# Side-chain swaps in a minibinder for a bacterial PIN domain protein

This site on a bacterial PIN domain-containing protein is crowded with arginines and lysines, with a few uncharged side chains and some exposed backbone among them. A binder must accommodate that positive charge while fitting closely against long, flexible side chains. The starting design, a 73-residue minibinder, approaches with its second and third helices.

Target sequence: MERAGVKYLLDTAVWINGVTLPEVLPQRIRRVLAKEDLKALCSVSLLETAILYRLRRLEFEGTLPDLFAAGLSADLRLVELTPAIAARTNELPQDFPGDPFDRTIVATAAVLNLRLITADSAIRDSRSCAVVYYPFKPSRART

Starting binder sequence: DEARRELEELLAEFKAVVDAAEEAGKGEELVKQARVLYRFLFEEGLDMSPEDREEDMDPARQYMAELREALAQ

Folding the sequences together gives this model.
């Protein structure tokens, strides 16, 4: 059951950038990230982040545990996968992009009635959950 | 003032459209998403900058247009 006060779900990129490169986020998004007790992160975003770290796609000078310690503050609610969320992934539109991380994150927002903060126009256009969409410059991750 | 009046007018229209769609059993998934946005605008809309507020009012107009289309069917 959703706890009172949480209104936003962060996608993985928004969370990582908030920790490592906040200047690439629009001021509106940075204001949301600064507010206490309004935001959640899906636990699968931790796995996605670990994959990006292993692939050297993050600009972070530290260990992966250091990144998690910096990004998982008391005012960020970590949401675990539930049977309801897992089932919801199969109810997404047939043309949804199909990325398992995206599907799980979108399903979490839909089940918990949260607005997903994302720069992904395909997620916005899928109309699978309510969003806060913003246009975003590419990540500064190394290629 | 003008910003408060504009938001209140939007919210009244938004609520009326969403309520009508829900009562008609039309656009059930869109109704759920629209209520999430309505609640946010109702609770936070006057505390936002004008630019941020307009970015959330645009999606509300989009939901209303889609729900009106569903109601017309």

All structures and binding effects here come from calculation, with no experimental measurement. Each variant is built on and compared with the baseline, the best design up to that point. Swapped residues always belong to the binder.

## 1. V36->F and D56->M

V36, on helix 2, rests against target N113, R115 and A130, while D56, on helix 3, forms salt bridges with target R28 and R115. Swapping both is predicted to destabilize the complex greatly, and no reliable binding geometry emerges. Phenylalanine may crowd the valine's seat, and methionine cannot balance the arginines' charge.

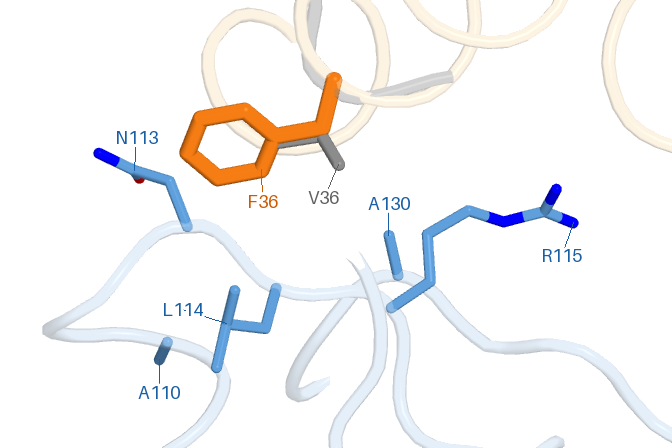
V36->F overlaid on the baseline pose near target N113, R115 and A130, with the old side chain gray, the new one orange and target residues blue. Each close-up shows one of several predicted models, with close polar atoms joined by dashes; the description keeps to bonds found in a majority of the models.

## 2. F40->A, M48->A and S49->I

F40, on helix 2, lies against target Y8 and R115. In the following loop, M48 grazes target R28 and S49 grazes target R31. This variant is predicted to stabilize the complex greatly and becomes the baseline.

I49 now packs against target R31, A40 only brushes target R115, and A48 makes no lasting contact. Binder E44 gains a hydrogen bond to target Y8, while binder E55 loses its salt bridge to target R28. Removing the ring may give E44 room, and isoleucine suits an arginine's hydrocarbon stem, but no swap can be credited alone.

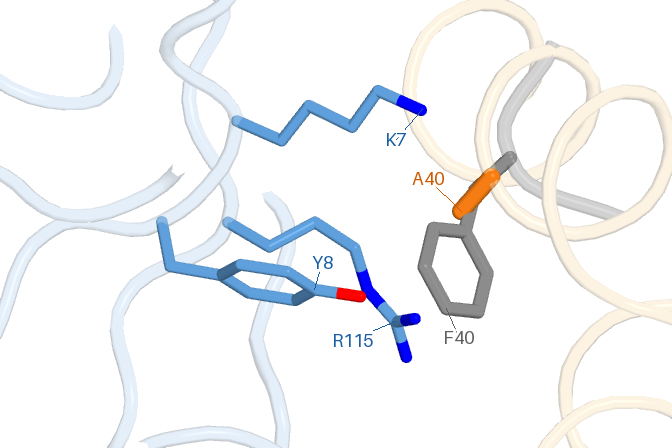
F40->A beside target K7, Y8 and R115.

## 3. L30->F and E51->S

L30, on helix 2, makes glancing contact with target R127, as E51, on helix 3, does with target R31. The pair is predicted to destabilize the complex severely, leaving the binder's placement uncertain. Such light contacts do not readily explain the result, though added bulk or lost negative charge could contribute.

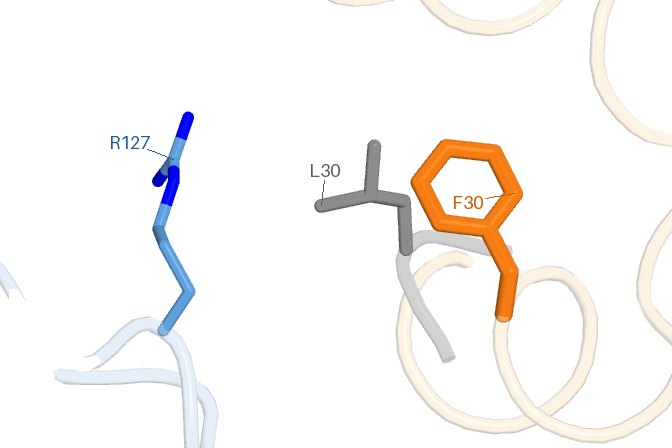
L30->F overlaid on the baseline pose near target R127.

## 4. E29->S, Q33->A and V36->D

Along helix 2, E29 forms a salt bridge with target R88, and Q33 hydrogen-bonds to the backbone of target R127 while lying against C129 and A130. V36 sits on target N113, R115 and A130. Together the swaps are predicted to destabilize the complex sharply, with no dependable pose. Alanine cannot supply the backbone hydrogen bond, and aspartate may be costly to bury where valine fits, even beside an arginine.

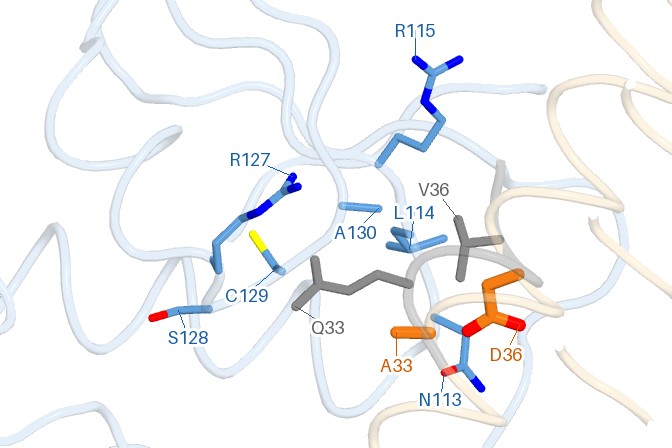
Q33->A and V36->D overlaid on the baseline pose near target N113, R115, R127, C129 and A130.

## 5. E29->S, I49->S and D52->A

E29 pairs with target R88, and I49 leans on target R31. D52, on helix 3, contacts target R28 and forms a salt bridge with R31. The variant is predicted to destabilize the complex greatly, and its position is unresolved. Taking both nonpolar contact and a countercharge away from target R31 is a plausible cause.

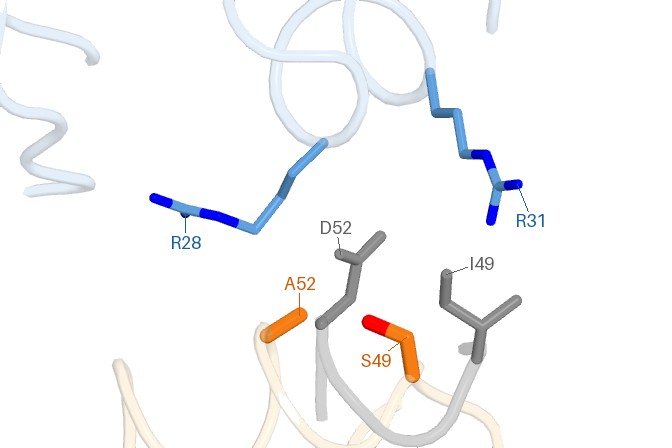
D52->A and I49->S beside target R28 and R31.

## 6. D56->E, Y63->E and E66->D

On helix 3, D56 bridges target R28 and R115, Y63 lies against target R127, and E66 pairs with that same arginine. These swaps are predicted to destabilize the complex strongly, yielding no trustworthy pose. Since the binder becomes more negative, charge alone seems insufficient: the acids' reach and the tyrosine ring may also matter.

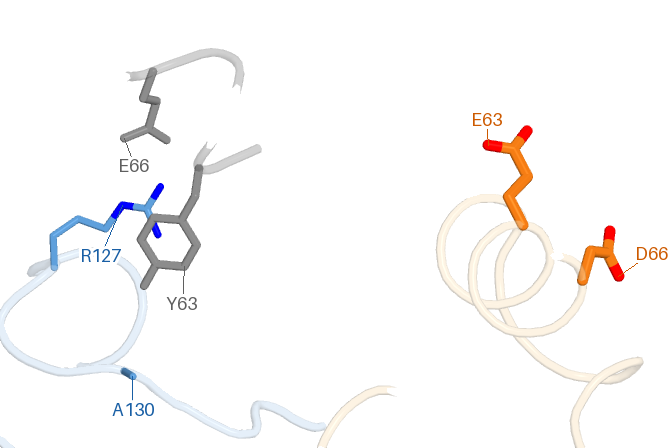
Y63->E and E66->D overlaid on the baseline pose near target R127 and A130.

## 7. Q33->Y, E55->D and D56->S

Q33 bonds to the backbone of target R127, E55 rests on target R28, and D56 pairs with target R28 and R115. The combination is predicted to destabilize the complex severely, and the binder finds no clear placement. Tyrosine may not fit the glutamine's space, while the other swaps shorten one acid and remove another near target R28.

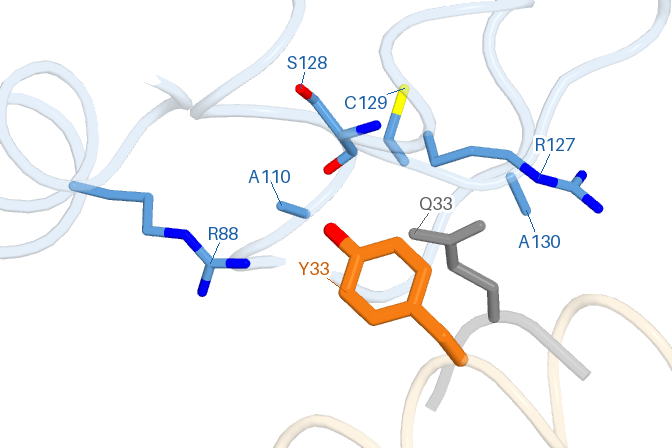
Q33->Y overlaid on the baseline pose near target R127, S128, C129 and A130.

## 8. Q33->N and E55->L

Q33 reaches the backbone of target R127, and E55 lies against target R28. This variant is predicted to destabilize the complex greatly, with no credible pose. Asparagine keeps the amide but may fall short of the backbone, and leucine removes a negative charge beside an arginine. Either could be responsible.

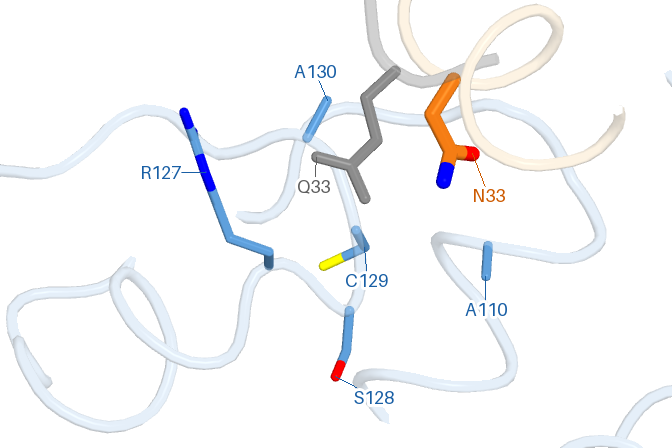
Q33->N overlaid on the baseline pose near target R127, C129 and A130.

## 9. E29->S and P59->E

E29 forms a salt bridge with target R88, whereas P59, within helix 3, has no persistent target contact. The pair is predicted to stabilize the complex and is carried forward as the baseline.

E59 forms salt bridges with target R115 and R127, and S29 merely grazes R127. Binder L30 now packs against target R127, and binder E55 trades its packing on target R28 for a salt bridge. The new acid probably helps by linking arginines, and replacing proline may steady the helix, though neither swap is tested alone. The bridge to target R88 appears dispensable, suggesting that the accompanying swaps drive the losses in variants 4 and 5.

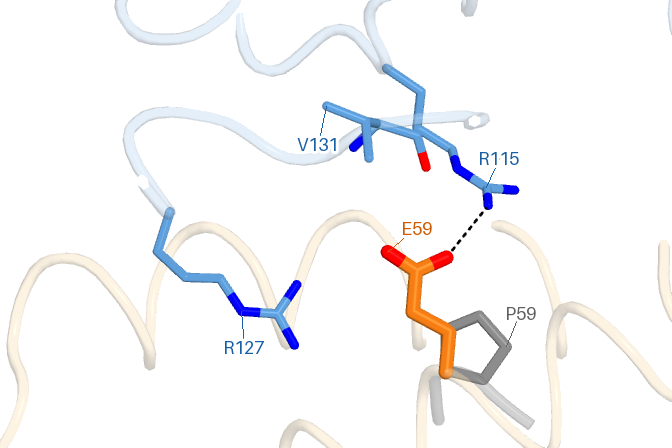
P59->E beside target R115, R127 and V131.

## 10. L30->F and E44->Q

L30 rests on target R127. E44, at the end of helix 2, lies against target K7 and forms salt bridges with K7 and K35. The swaps are predicted to destabilize the complex substantially.

F30 still contacts target R127, but Q44 only skims target Y8 and K35. Binder Y63 also loses its hydrogen bond and packing with target R127. A neutral amide cannot replace the lysine salt bridges, and phenylalanine, present in variant 3 as well, may disturb the arrangement around that arginine.

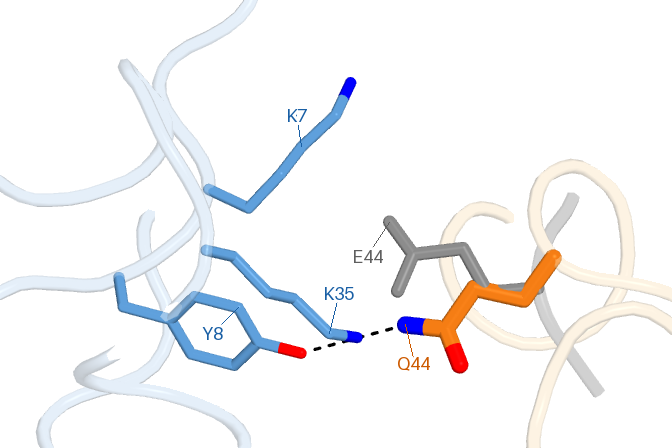
E44->Q beside target K7, Y8 and K35.

## 11. E43->Q and E66->Q

E43, on helix 2, pairs with target K7, and E66 with target R127. Converting both to amides is predicted to destabilize the complex greatly, leaving no well-defined pose. Glutamine nearly matches glutamate in shape, so the result points to charge being important at one or both positions.

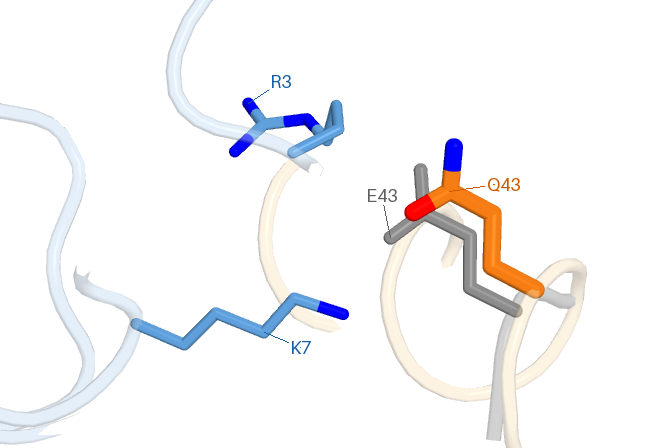
E43->Q overlaid on the baseline pose near target R3 and K7.

## 12. D52->F, E55->D and E66->Y

D52, E55 and E66 form salt bridges with target R31, R28 and R127, respectively, and D52 also touches target R28. The variant is predicted to destabilize the complex strongly.

The binder shifts, with F52 against target R28, Y66 against target R127, and D55 making no sustained contact. Binder E44 loses its bridge to target K35, binder E59 its bridge to target R115, and binder Y63 its hydrogen bond to target R127. Rings can lie against arginines, but here that apparently cannot repay the lost ion pairs.

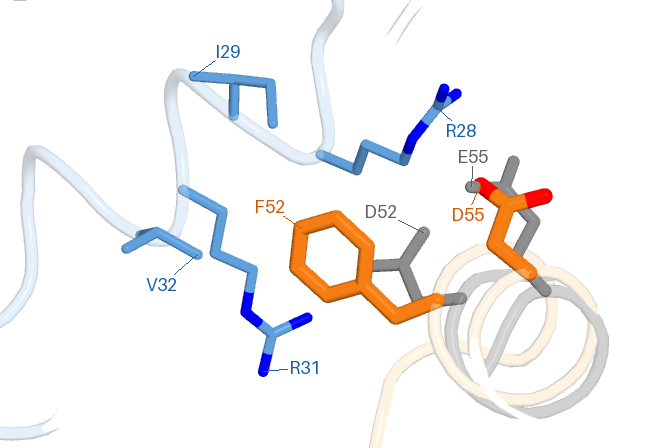
D52->F and E55->D beside target R28, I29, R31 and V32.

## 13. Q33->M, D52->Y and D56->Q

Q33 bonds to the target backbone at R127, while D52 and D56 between them engage target R28, R31 and R115. This set is predicted to destabilize the complex severely, and no reliable placement results. Methionine has glutamine's approximate length without its hydrogen-bonding amide, and losing both aspartates probably leaves the arginines poorly compensated.

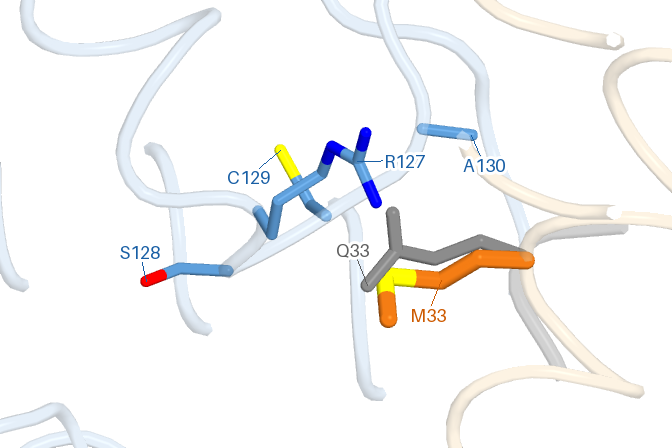
Q33->M beside target R127, S128, C129 and A130.

## 14. Q33->A, F42->R and Y63->N

Q33 bonds to the backbone of target R127, and Y63 both packs against and hydrogen-bonds to that residue. F42, on helix 2, has no regular target contact. The swaps are predicted to destabilize the complex greatly, with the pose left in doubt. Smaller side chains likely loosen the hold on target R127, and the added arginine may be repelled or upset the binder's fold.

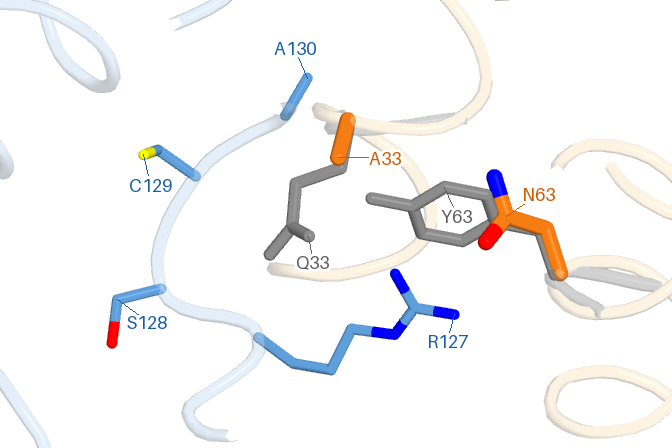
Q33->A and Y63->N overlaid on the baseline pose near target R127, C129 and A130.

## 15. R39->W, E43->Q and E44->Y

R39, on helix 2, sits near the similarly charged target R3. E43 pairs with target K7, and E44 with target K7 and K35. The variant is predicted to destabilize the complex sharply and has no settled pose. Any relief from repulsion is apparently outweighed, perhaps by stripping the lysines of their partners or by introducing bulky rings.

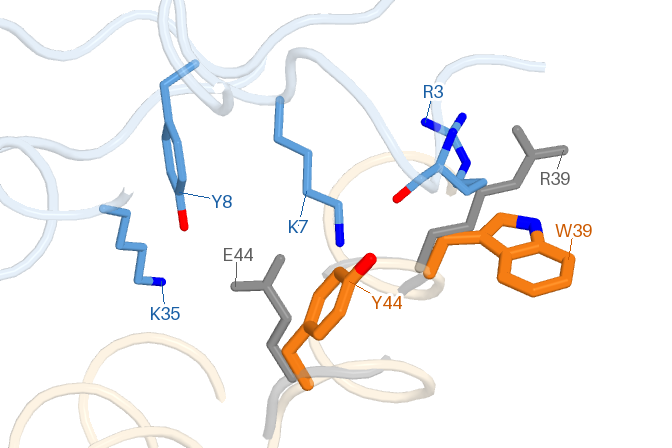
E44->Y and R39->W overlaid on the baseline pose near target R3, K7, Y8 and K35.

## 16. D52->E, D56->M and Y63->F

D52 pairs with target R31, D56 with target R28 and R115, and Y63 hydrogen-bonds to target R127. These swaps are predicted to destabilize the complex greatly, giving no dependable geometry. As in variant 1, methionine removes a well-placed charge, although the missing tyrosine hydroxyl or the longer acid could also contribute.

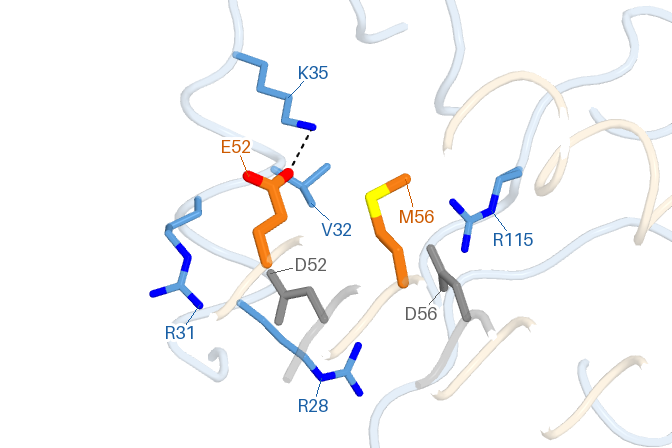
D52->E and D56->M beside target R28, R31, K35 and R115.

## 17. L30->A, Q33->Y and D52->F

L30 lies against target R127, Q33 bonds to its backbone, and D52 pairs with target R31. The combination is predicted to destabilize the complex severely, and the binder's location is unclear. Both aromatic swaps occur in earlier unfavorable variants and each removes a polar interaction, while alanine probably gives up the leucine's packing.

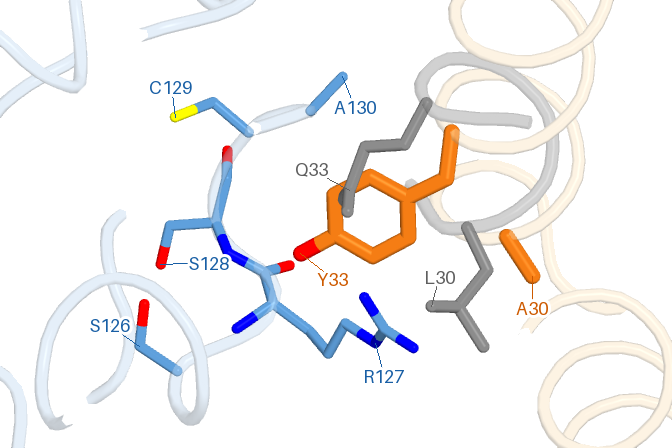
Q33->Y and L30->A overlaid on the baseline pose near target R127, C129 and A130.

## 18. L30->V and E66->L

Both residues meet target R127, L30 through packing and E66 through a salt bridge. Changing them is predicted to destabilize the complex strongly, with no convincing pose. Valine is shorter and less suited to a helix, and leucine offers no countercharge, so the arginine may lose both kinds of support.

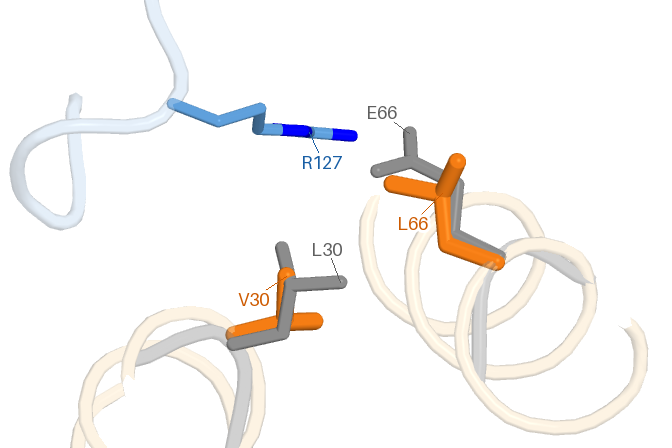
L30->V and E66->L overlaid on the baseline pose near target R127.

## 19. R39->E, Q62->G and Y63->D

R39 lies close to target R3. On helix 3, Q62 brushes target R127, while Y63 packs against it and forms a hydrogen bond. The variant is predicted to destabilize the complex greatly, leaving the pose undetermined. Reversing the charge near target R3 is chemically reasonable, but any benefit may be hidden by losing the tyrosine ring and placing flexible glycine in a helix.

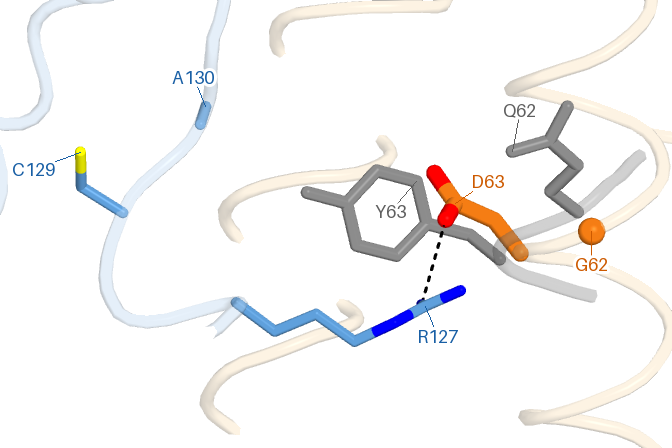
Y63->D and Q62->G beside target R127, C129 and A130.

## The final design and what the site favors

The best design is variant 9, which combines E29->S, F40->A, M48->A, S49->I and P59->E. It is predicted to form a much more stable complex than the starting design, with a confidently modelled interface.

Final binder sequence: DEARRELEELLAEFKAVVDAAEEAGKGESLVKQARVLYRALFEEGLDAIPEDREEDMDEARQYMAELREALAQ

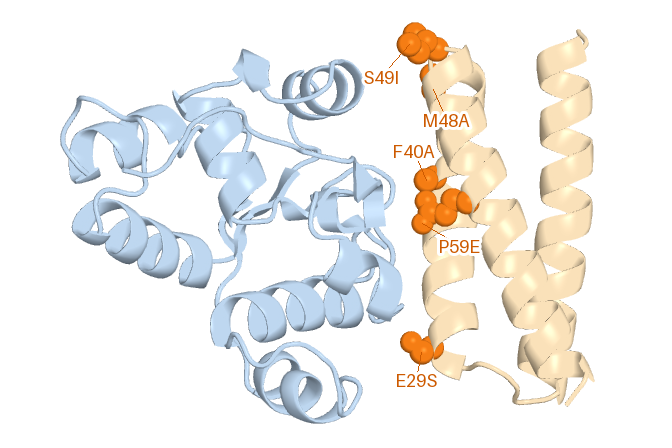
The final complex, with the target pale blue, the binder pale orange and side chains that differ from the start shown as orange spheres.

The predictions favor acids placed to reach particular target charges: binder E43 and E44 at the target's K7/K35 patch, and binder D52, E55, D56, E59 and E66 along target R28, R31, R115 and R127. They also favor a hydrogen-bonding glutamine at binder position 33 for the backbone of target R127, with leucine at 30 and tyrosine at 63 against that arginine. A compact nonpolar valine at binder position 36 suits target N113, R115 and A130, and isoleucine at 49 covers target R31. The binder's ring at 40 and acid at 29 appear unnecessary.

Because every variant combines swaps, these individual preferences remain inferences. On that basis, the predictions argue against neutralizing the interface acids or changing their length, replacing binder Q33 or Y63, putting bulky rings in place of close-fitting side chains, and adding negative charge at the expense of packing.